# Reading a minibinder interface with HypA

The target is hydrogenase maturation factor HypA from Chloroflexota.

Target sequence: MTIARSIIDIAIAAAEKAGARRVTRVNVIAGELRGIIPLQLTYCFGLMAENTIASGAQLGLEIVPVSGKCRRCDETFVVKEYRYICPKCQSEDVQTVSGTELRVKDIEVE

Starting minibinder: EIPDELINGGEYSRHTYTKENEEGNIISLELFLDKREGKARAIIRLRTPSGEVYEVDMEEDIDVDELSDDEIRDEMEYLVVDAVNEVIYKAQQ

Backbone model:
């Protein structure tokens, strides 16, 4: 199942639960590690929303940067260029703490 | 959603879809399913606001005899996603 299809299915399910007739906007939070290309997702969302109650809905996309926590010294930092190296102690023992998210934040309905 | 007419429309079916985004990029799709040959094909064309045109033509084998209609839809959606990603990548080089 594609990311665009998953987003649409979630939005439609939420709209139906709320008794709405139509989805007009879907706002998505996506971690940078998901590798989402906004133009690609927006186009595919539009294509896959056709013939559903989300037809014509706009897609809002918020990208969350990759961050890590050093397991050696507990420093939390933004990971640049996929370099998982603690800036304080130079340890490579880093836990990812953001950047993998993918969820529907909210929807707008009629 | 890729229309049921494409998936259930006989031995050879064709669907088109065109969308313009807020920045003036126009992406058009021609999507084909050939059940006799077991082939799915996506032709994506991207026209940029500056008038440059990029095109991708991708084809994949699809096992229509073993896949359900929903599985065929999923495979064709993956093909479209791949083709759209490729045409955007071409435009960025």
């Amino acid at each position: 199942m594609t990311i665009a299809r998953s987003i649409i299915d979630i939005a439609i399910a939420a709209a139906e639960k709320a008794g709405a007739r139509r989805v007009t906007r879907v706002n998505v939070i996506a971690g940078e590690l998901r590798g989402i290309i906004p133009l690609q997702l927006t186009y595919c969302f539009g294509l896959m929303a056709e013939n559903t109650i989300a037809s014509g809905a706009q897609l809002g996309l918020e990208i969350v940067p990759v961050s890590g926590k050093c397991r050696r010294c507990d420093e939390t930092f933004v990971v640049k260029e996929y370099r998982y190296i603690c800036p304080k102690c130079q340890s490579e023992d880093v836990q990812t703490v953001s950047g993998t998210e993918l969820r529907v934040k909210d929807i707008e309905v009629e | 959603e890729i229309p049921d007419e494409l998936i259930n429309g006989g031995e050879y079916s064709r669907h088109t879809y065109t969308k313009e985004n807020e920045e003036g990029n126009i992406i058009s799709l021609e999507l084909f399913l050939d059940k006799r040959e077991g082939k799915a094909r996506a032709i994506i064309r991207l026209r940029t606001p500056s008038g440059e045109v990029y095109e991708v033509d991708m084809e994949e084998d699809i096992d229509v005899d073993e896949l359900s209609d929903d599985e065929i839809r999923d495979e064709m959606e993956y093909l479209v996603v791949d083709a759209v990603n490729e045409v955007i990548y071409k435009a960025q080089q």

All structures here are computed rather than measured, so read every effect on binding as a prediction.

## The binder's first helix and neighbouring strands

Problem: The starting design is the first baseline. How would you characterise the effect of V81T, in the binder's first helix?

Solution: Predicted binding is greatly impaired. Binder Val81 rests against target Thr2, whereas the variant has no reliable placement on HypA. Threonine keeps valine's shape but trades a methyl for a hydroxyl, which suggests that this spot needs a nonpolar surface.

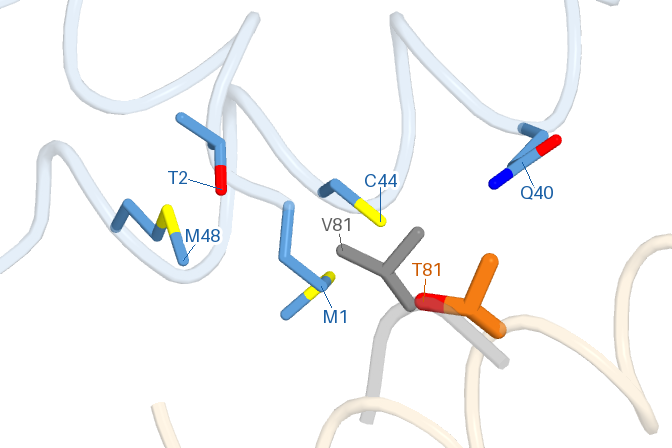
V81T with target Met1, Thr2, Gln40, Cys44 and Met48; close-ups show the old side chain gray, the new one orange and target residues blue. Here and below, any dashes link polar atoms that lie close in one sampled model; the description keeps to bonds found in a majority of the models.

Problem: Does H15K, in the first strand, make a stronger binder, a weaker one, or no difference?

Solution: Essentially no difference is predicted. Neither histidine nor lysine holds a lasting contact with the target here, which probably explains the tolerance, although some contacts rearrange elsewhere. The baseline stays.

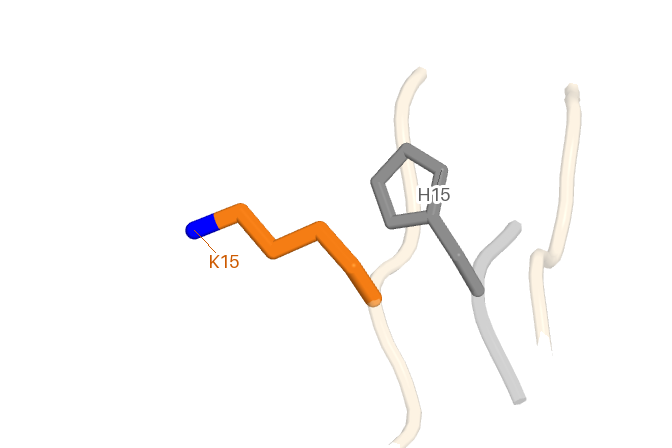
H15K, with no target residue near enough to draw.

Problem: You need a binder at least as good as the baseline. Does the helix change I88L clear that bar?

Solution: Yes, it is predicted to roughly match it. Binder Ile88 lies against target Leu39 and Gln40. Leucine, similarly large and hydrophobic, keeps these contacts and also reaches target Tyr43. That brings no clear advantage, so isoleucine remains.

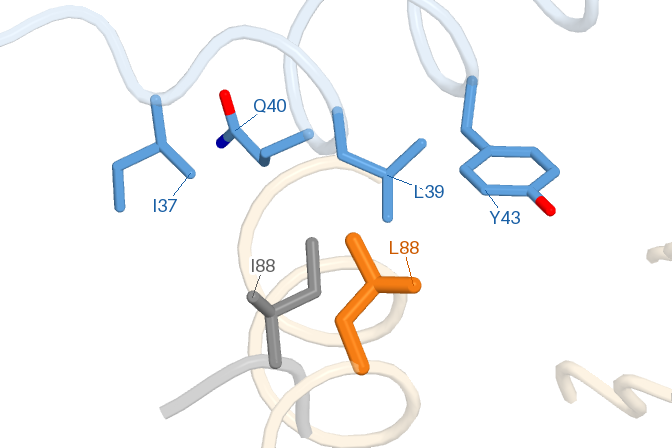
I88L beside target Ile37, Leu39, Gln40 and Tyr43.

Problem: Does E77W+I88Y, both in the helix, gain or lose affinity relative to the baseline?

Solution: It loses much of its predicted affinity. Binder Glu77 forms a salt bridge with target Arg5 and touches Met48; the variant's position is uncertain. Tryptophan removes the negative charge, and tyrosine may crowd target Leu39 and Gln40. Either change could be responsible.

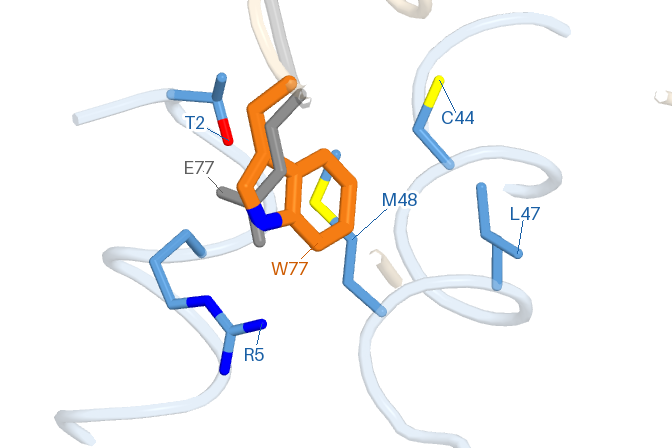
E77W overlaid on the baseline's pose, with target Thr2, Arg5, Cys44, Leu47 and Met48.

Problem: What is the binding outcome of I88T?

Solution: Modelled binding is severely impaired, and no convincing complex emerges. Threonine is smaller and more polar than isoleucine. Since leucine is tolerated, the patch around target Leu39 seems to need a sizeable hydrophobic partner more than isoleucine's exact shape.

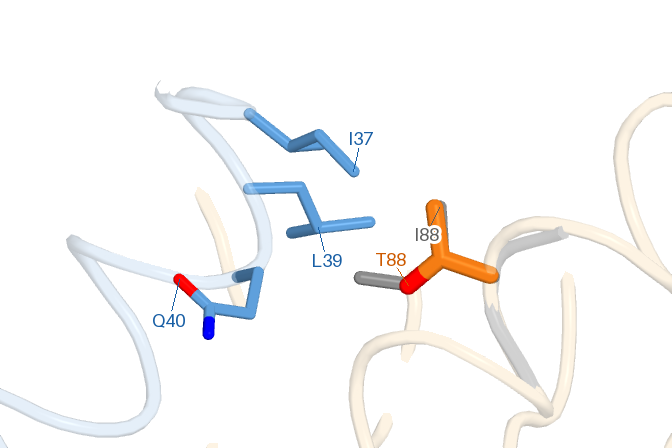
I88T overlaid on the baseline's pose, with target Ile37, Leu39 and Gln40.

Problem: Sort N25I+E77D, in the second strand and the helix: stronger, weaker or unchanged?

Solution: Much weaker, by prediction. Binder Asn25 only grazes target Leu39, and the variant cannot be placed with confidence. Aspartate retains the charge of binder Glu77 but is shorter, so it may reach target Arg5 and Met48 poorly. This pair does not isolate that effect.

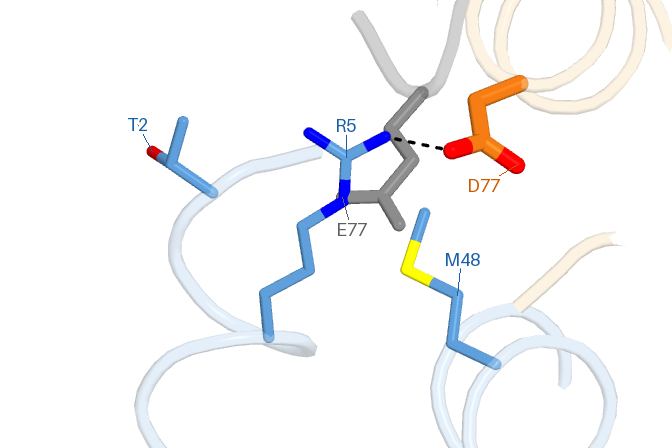
E77D near target Thr2, Arg5 and Met48.

Problem: Is V81N at least as good as the baseline?

Solution: No, its predicted binding falls far short. No dependable arrangement replaces the packing of binder Val81 against target Thr2. Like threonine, asparagine brings a polar group, which may have to shed water without finding a hydrogen-bond partner.

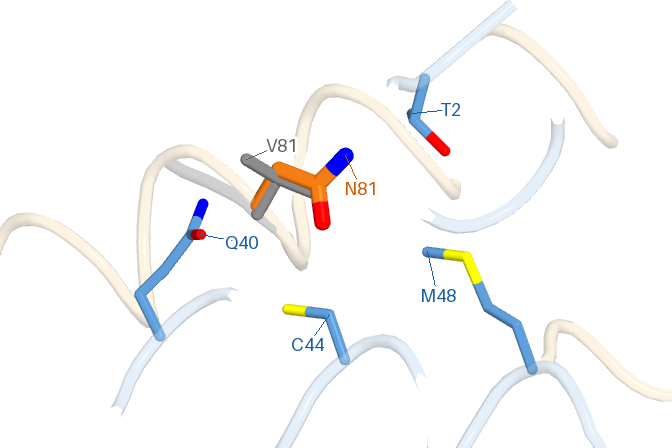
V81N overlaid on the baseline's pose, with target Thr2, Gln40, Cys44 and Met48.

## The first strand, the helix and the amino terminus

Problem: Does Y17H+E77N, in the first strand and the helix, gain or lose affinity?

Solution: Computed affinity drops sharply. Binder Tyr17 lies across target Tyr43, Gly46, Leu47 and Glu50, hydrogen bonding to the backbone of Gly46 and Leu47. Histidine offers a smaller ring, while asparagine at 77 cannot form a salt bridge. The variant has no settled pose, and both changes may contribute.

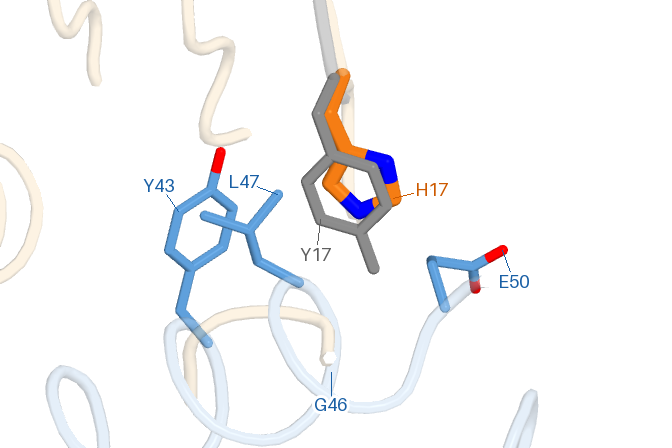
Y17H overlaid on the baseline's pose, with target Tyr43, Gly46, Leu47 and Glu50.

Problem: How would you characterise binding for Y17F+V81A?

Solution: It is predicted to be greatly impaired, with no trustworthy bound structure. Phenylalanine keeps the ring of binder Tyr17 but lacks the hydroxyl that bonds to the target backbone. Alanine offers target Thr2 less surface than valine does. Neither loss is tested separately.

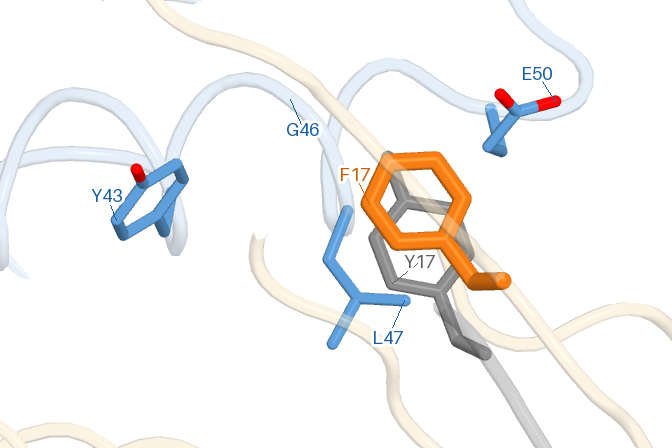
Y17F beside target Tyr43, Gly46, Leu47 and Glu50.

Problem: Where does E1S+H15K, at the amino terminus and in the first strand, belong: stronger, weaker or unchanged?

Solution: It is a stronger predicted binder and becomes the baseline. Binder Glu1 forms a salt bridge with target Arg5 and backbone-to-backbone hydrogen bonds with Leu47, Met48 and Glu50. Serine keeps only the bonds to Met48 and Glu50. Elsewhere, binder Lys19, Glu22 and Ile27 gain contacts with target Gly46, Gln58 and Leu47 respectively, while binder Tyr17 loses its hold on target Tyr43 and its bond to Gly46.

H15K alone is neutral, which points to E1S or the combination. The terminal salt bridge appears dispensable, but these mixed contacts do not clearly explain the gain.

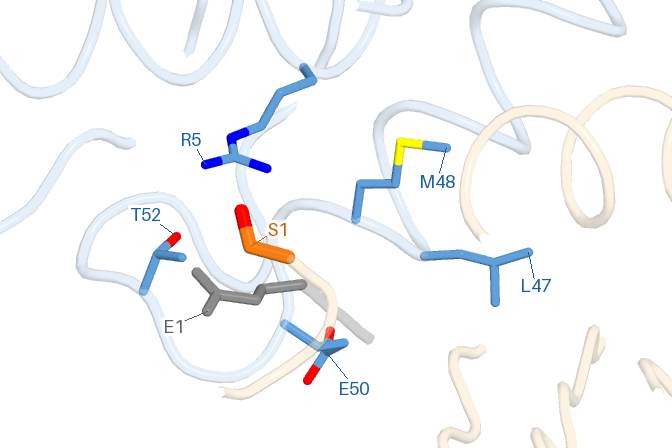
E1S with target Arg5, Leu47, Met48, Glu50 and Thr52.

## Around the target's amino-terminal end

Problem: Does E77N+N85Y, both in the helix, at least match the baseline, which now carries E1S+H15K?

Solution: No, it is expected to bind far less well. Binder Glu77 still pairs with target Arg5, and binder Asn85 touches target Gln40. The variant finds no assured placement, perhaps because of the lost charge, the added bulk, or both.

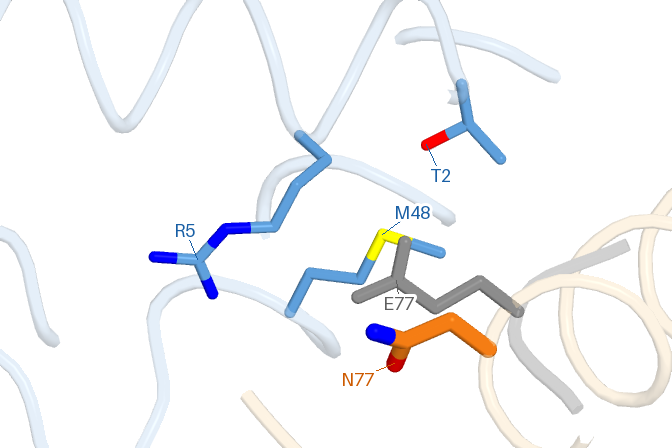
E77N near target Thr2, Arg5 and Met48.

Problem: Is affinity gained or lost with K19R+E77Q, in the first strand and the helix?

Solution: A large loss is predicted, and the bound arrangement becomes uncertain. Binder Lys19 sits against target Gly46; arginine keeps its charge but has a broader tip. Glutamine preserves the length of binder Glu77 without its charge. A missing salt bridge to target Arg5 is a plausible cause, though K19R may share the blame.

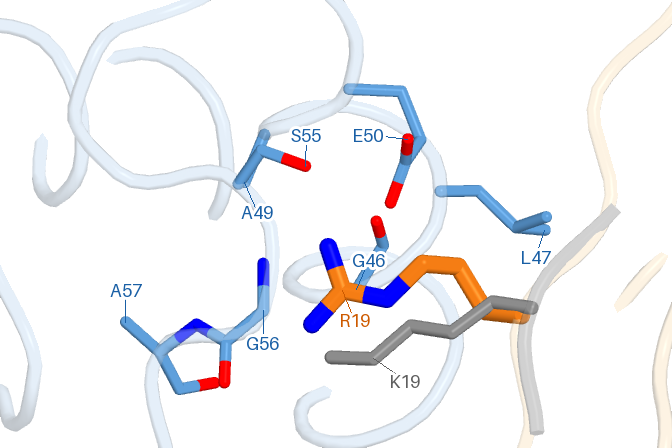
K19R overlaid on the baseline's pose, with target Gly46, Leu47, Ala49, Glu50, Ser55, Gly56 and Ala57.

Problem: What does the helix change Y78D do to binding?

Solution: It severely impairs predicted binding. Binder Tyr78 covers target Met1 and Thr2 and hydrogen bonds to the Met1 backbone. Aspartate merely brushes Thr2, apparently lacking both the reach and the broad surface of tyrosine.

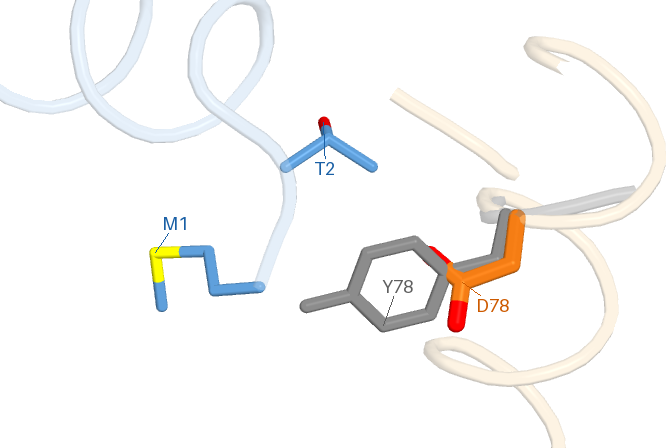
Y78D beside target Met1 and Thr2.

Problem: Is D74F, a helical turn earlier, a stronger binder, a weaker one, or neither?

Solution: It is computed to be much weaker. Binder Asp74 makes only glancing contact with target Met1, while phenylalanine leans on target Arg5. The added contact does not explain the loss, though removing a negative charge near that arginine may be costly.

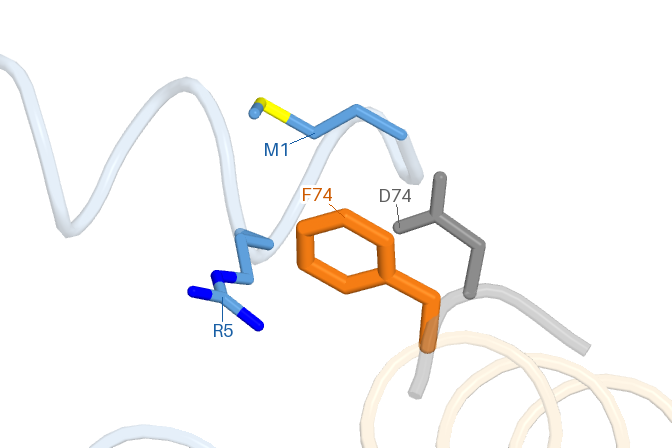
D74F with target Met1 and Arg5.

Problem: Does E77L+V80M, both in the helix, clear the bar set by the baseline?

Solution: No, predicted binding falls short. In the baseline, binder Glu77 and Val80 both touch target Met48, and Glu77 pairs with target Arg5. The variant docks differently: its Leu77 meets target Ala15, Ala18, Ile107 and Val109, and its Met80 meets target Ala14. A greasier helix face may favor another patch without making a better interface.

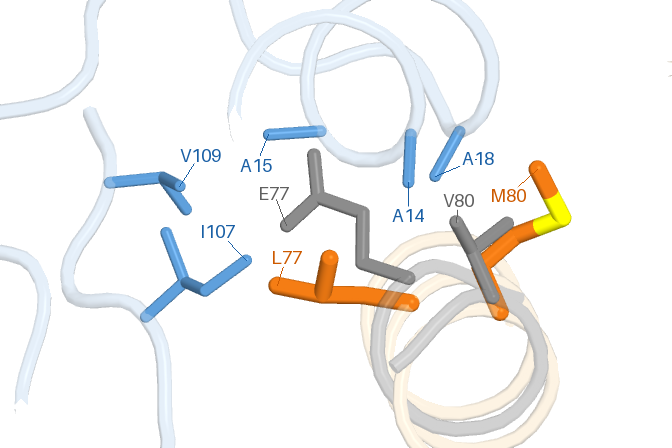
E77L+V80M, with the old binder overlaid on the new pose beside target Ala14, Ala15, Ala18, Ile107 and Val109.

Problem: Does R73Y, also in the helix, gain or lose affinity?

Solution: It gains predicted affinity and is carried forward. Binder Arg73 puts a positive charge close to target Arg5. Tyrosine makes no persistent target contact, so the benefit probably comes from relieving repulsion. It comes despite the loss of the backbone bond between binder Ser1 and target Met48.

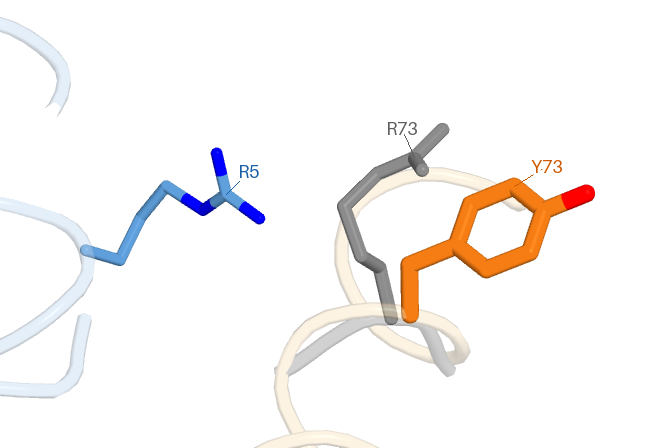
R73Y and target Arg5.

## Facing the target helix around Tyr43

Problem: Against the baseline carrying E1S+H15K+R73Y, how would you characterise E77W+V81F?

Solution: Modelled binding is greatly impaired. Binder Trp77 lies against target Leu47 and Met48, giving up glutamate's salt bridge to Arg5. Binder Phe81 touches target Met1, Cys44 and Met48, where valine touches Thr2 and Cys44. The binder shifts, and although new polar contacts form elsewhere, its Tyr78 loses the bond to target Met1. Together, the larger rings may prevent the helix from seating as before.

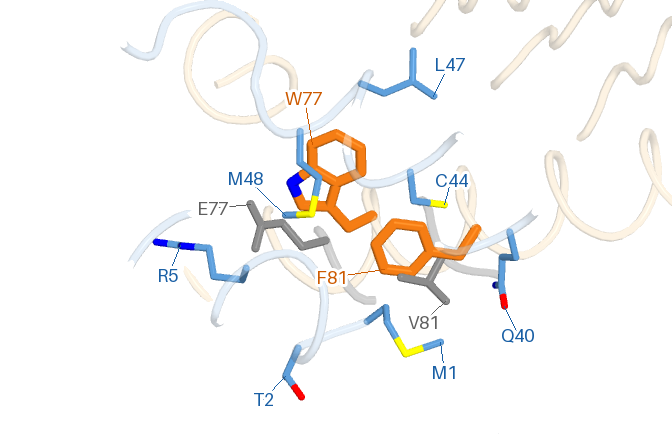
E77W+V81F among target Met1, Thr2, Arg5, Gln40, Cys44, Leu47 and Met48.

Problem: Sort N25I+L29S, both in the second strand: stronger, weaker or unchanged?

Solution: Stronger, by prediction, and both changes are kept. In the baseline, binder Asn25 hydrogen bonds to target Tyr43 and binder Leu29 touches target Leu47. In the variant the pose shifts: binder Ile25 rests on target Leu39, and binder Ser29 bonds to target Tyr43 through side chain and backbone. Binder Tyr17 and Lys19 regain contact with that tyrosine, while some packing elsewhere is lost, including binder Val80 against target Met48.

The two positions seem to exchange roles, with 25 supplying hydrophobic contact and 29 serving the tyrosine's hydroxyl. Neither can take sole credit. N25I also occurs in the much poorer N25I+E77D, so it does not guarantee a gain.

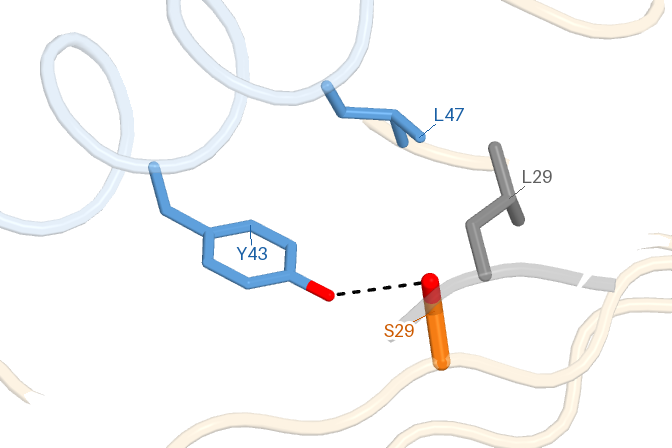
L29S beside target Tyr43 and Leu47.

## The whole interface

The best design carries E1S+H15K+N25I+L29S+R73Y and is predicted to bind far better than the starting design.

Final sequence: SIPDELINGGEYSRKTYTKENEEGIIISSELFLDKREGKARAIIRLRTPSGEVYEVDMEEDIDVDELSDDEIYDEMEYLVVDAVNEVIYKAQQ

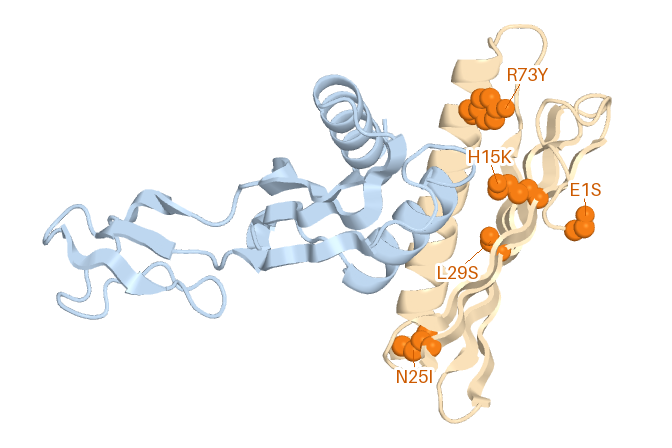
The final complex, with the target pale blue, the binder pale orange and side chains that differ from the start as orange spheres.

On the binder's helix, the predictions favor a compact nonpolar valine at 81 against target Thr2 and Cys44, isoleucine or leucine at 88 against target Leu39 and Gln40, and tyrosine at 78 over target Met1 and Thr2. They also favor glutamate at 77 opposite target Arg5: every variant replacing it fares worse, although each carries a second change. Binder Val84 and Asn85 complete this face near target Gln40, but neither is tested alone.

On the strands, the favored arrangement surrounds target Tyr43. Binder Tyr17, Lys19 and Ile27 press against it, a small polar serine at 29 hydrogen bonds to it, and a hydrophobic isoleucine at 25 covers nearby target Leu39. These preferences rest on modelled contacts and paired changes, so they are less certain.

The predictions argue against polar side chains at binder position 81, a small polar one at 88, aspartate at 78 and paired bulky rings at 77 and 81. Near target Arg5, they favor keeping binder Asp74 and Glu77 and avoiding a positive charge at position 73.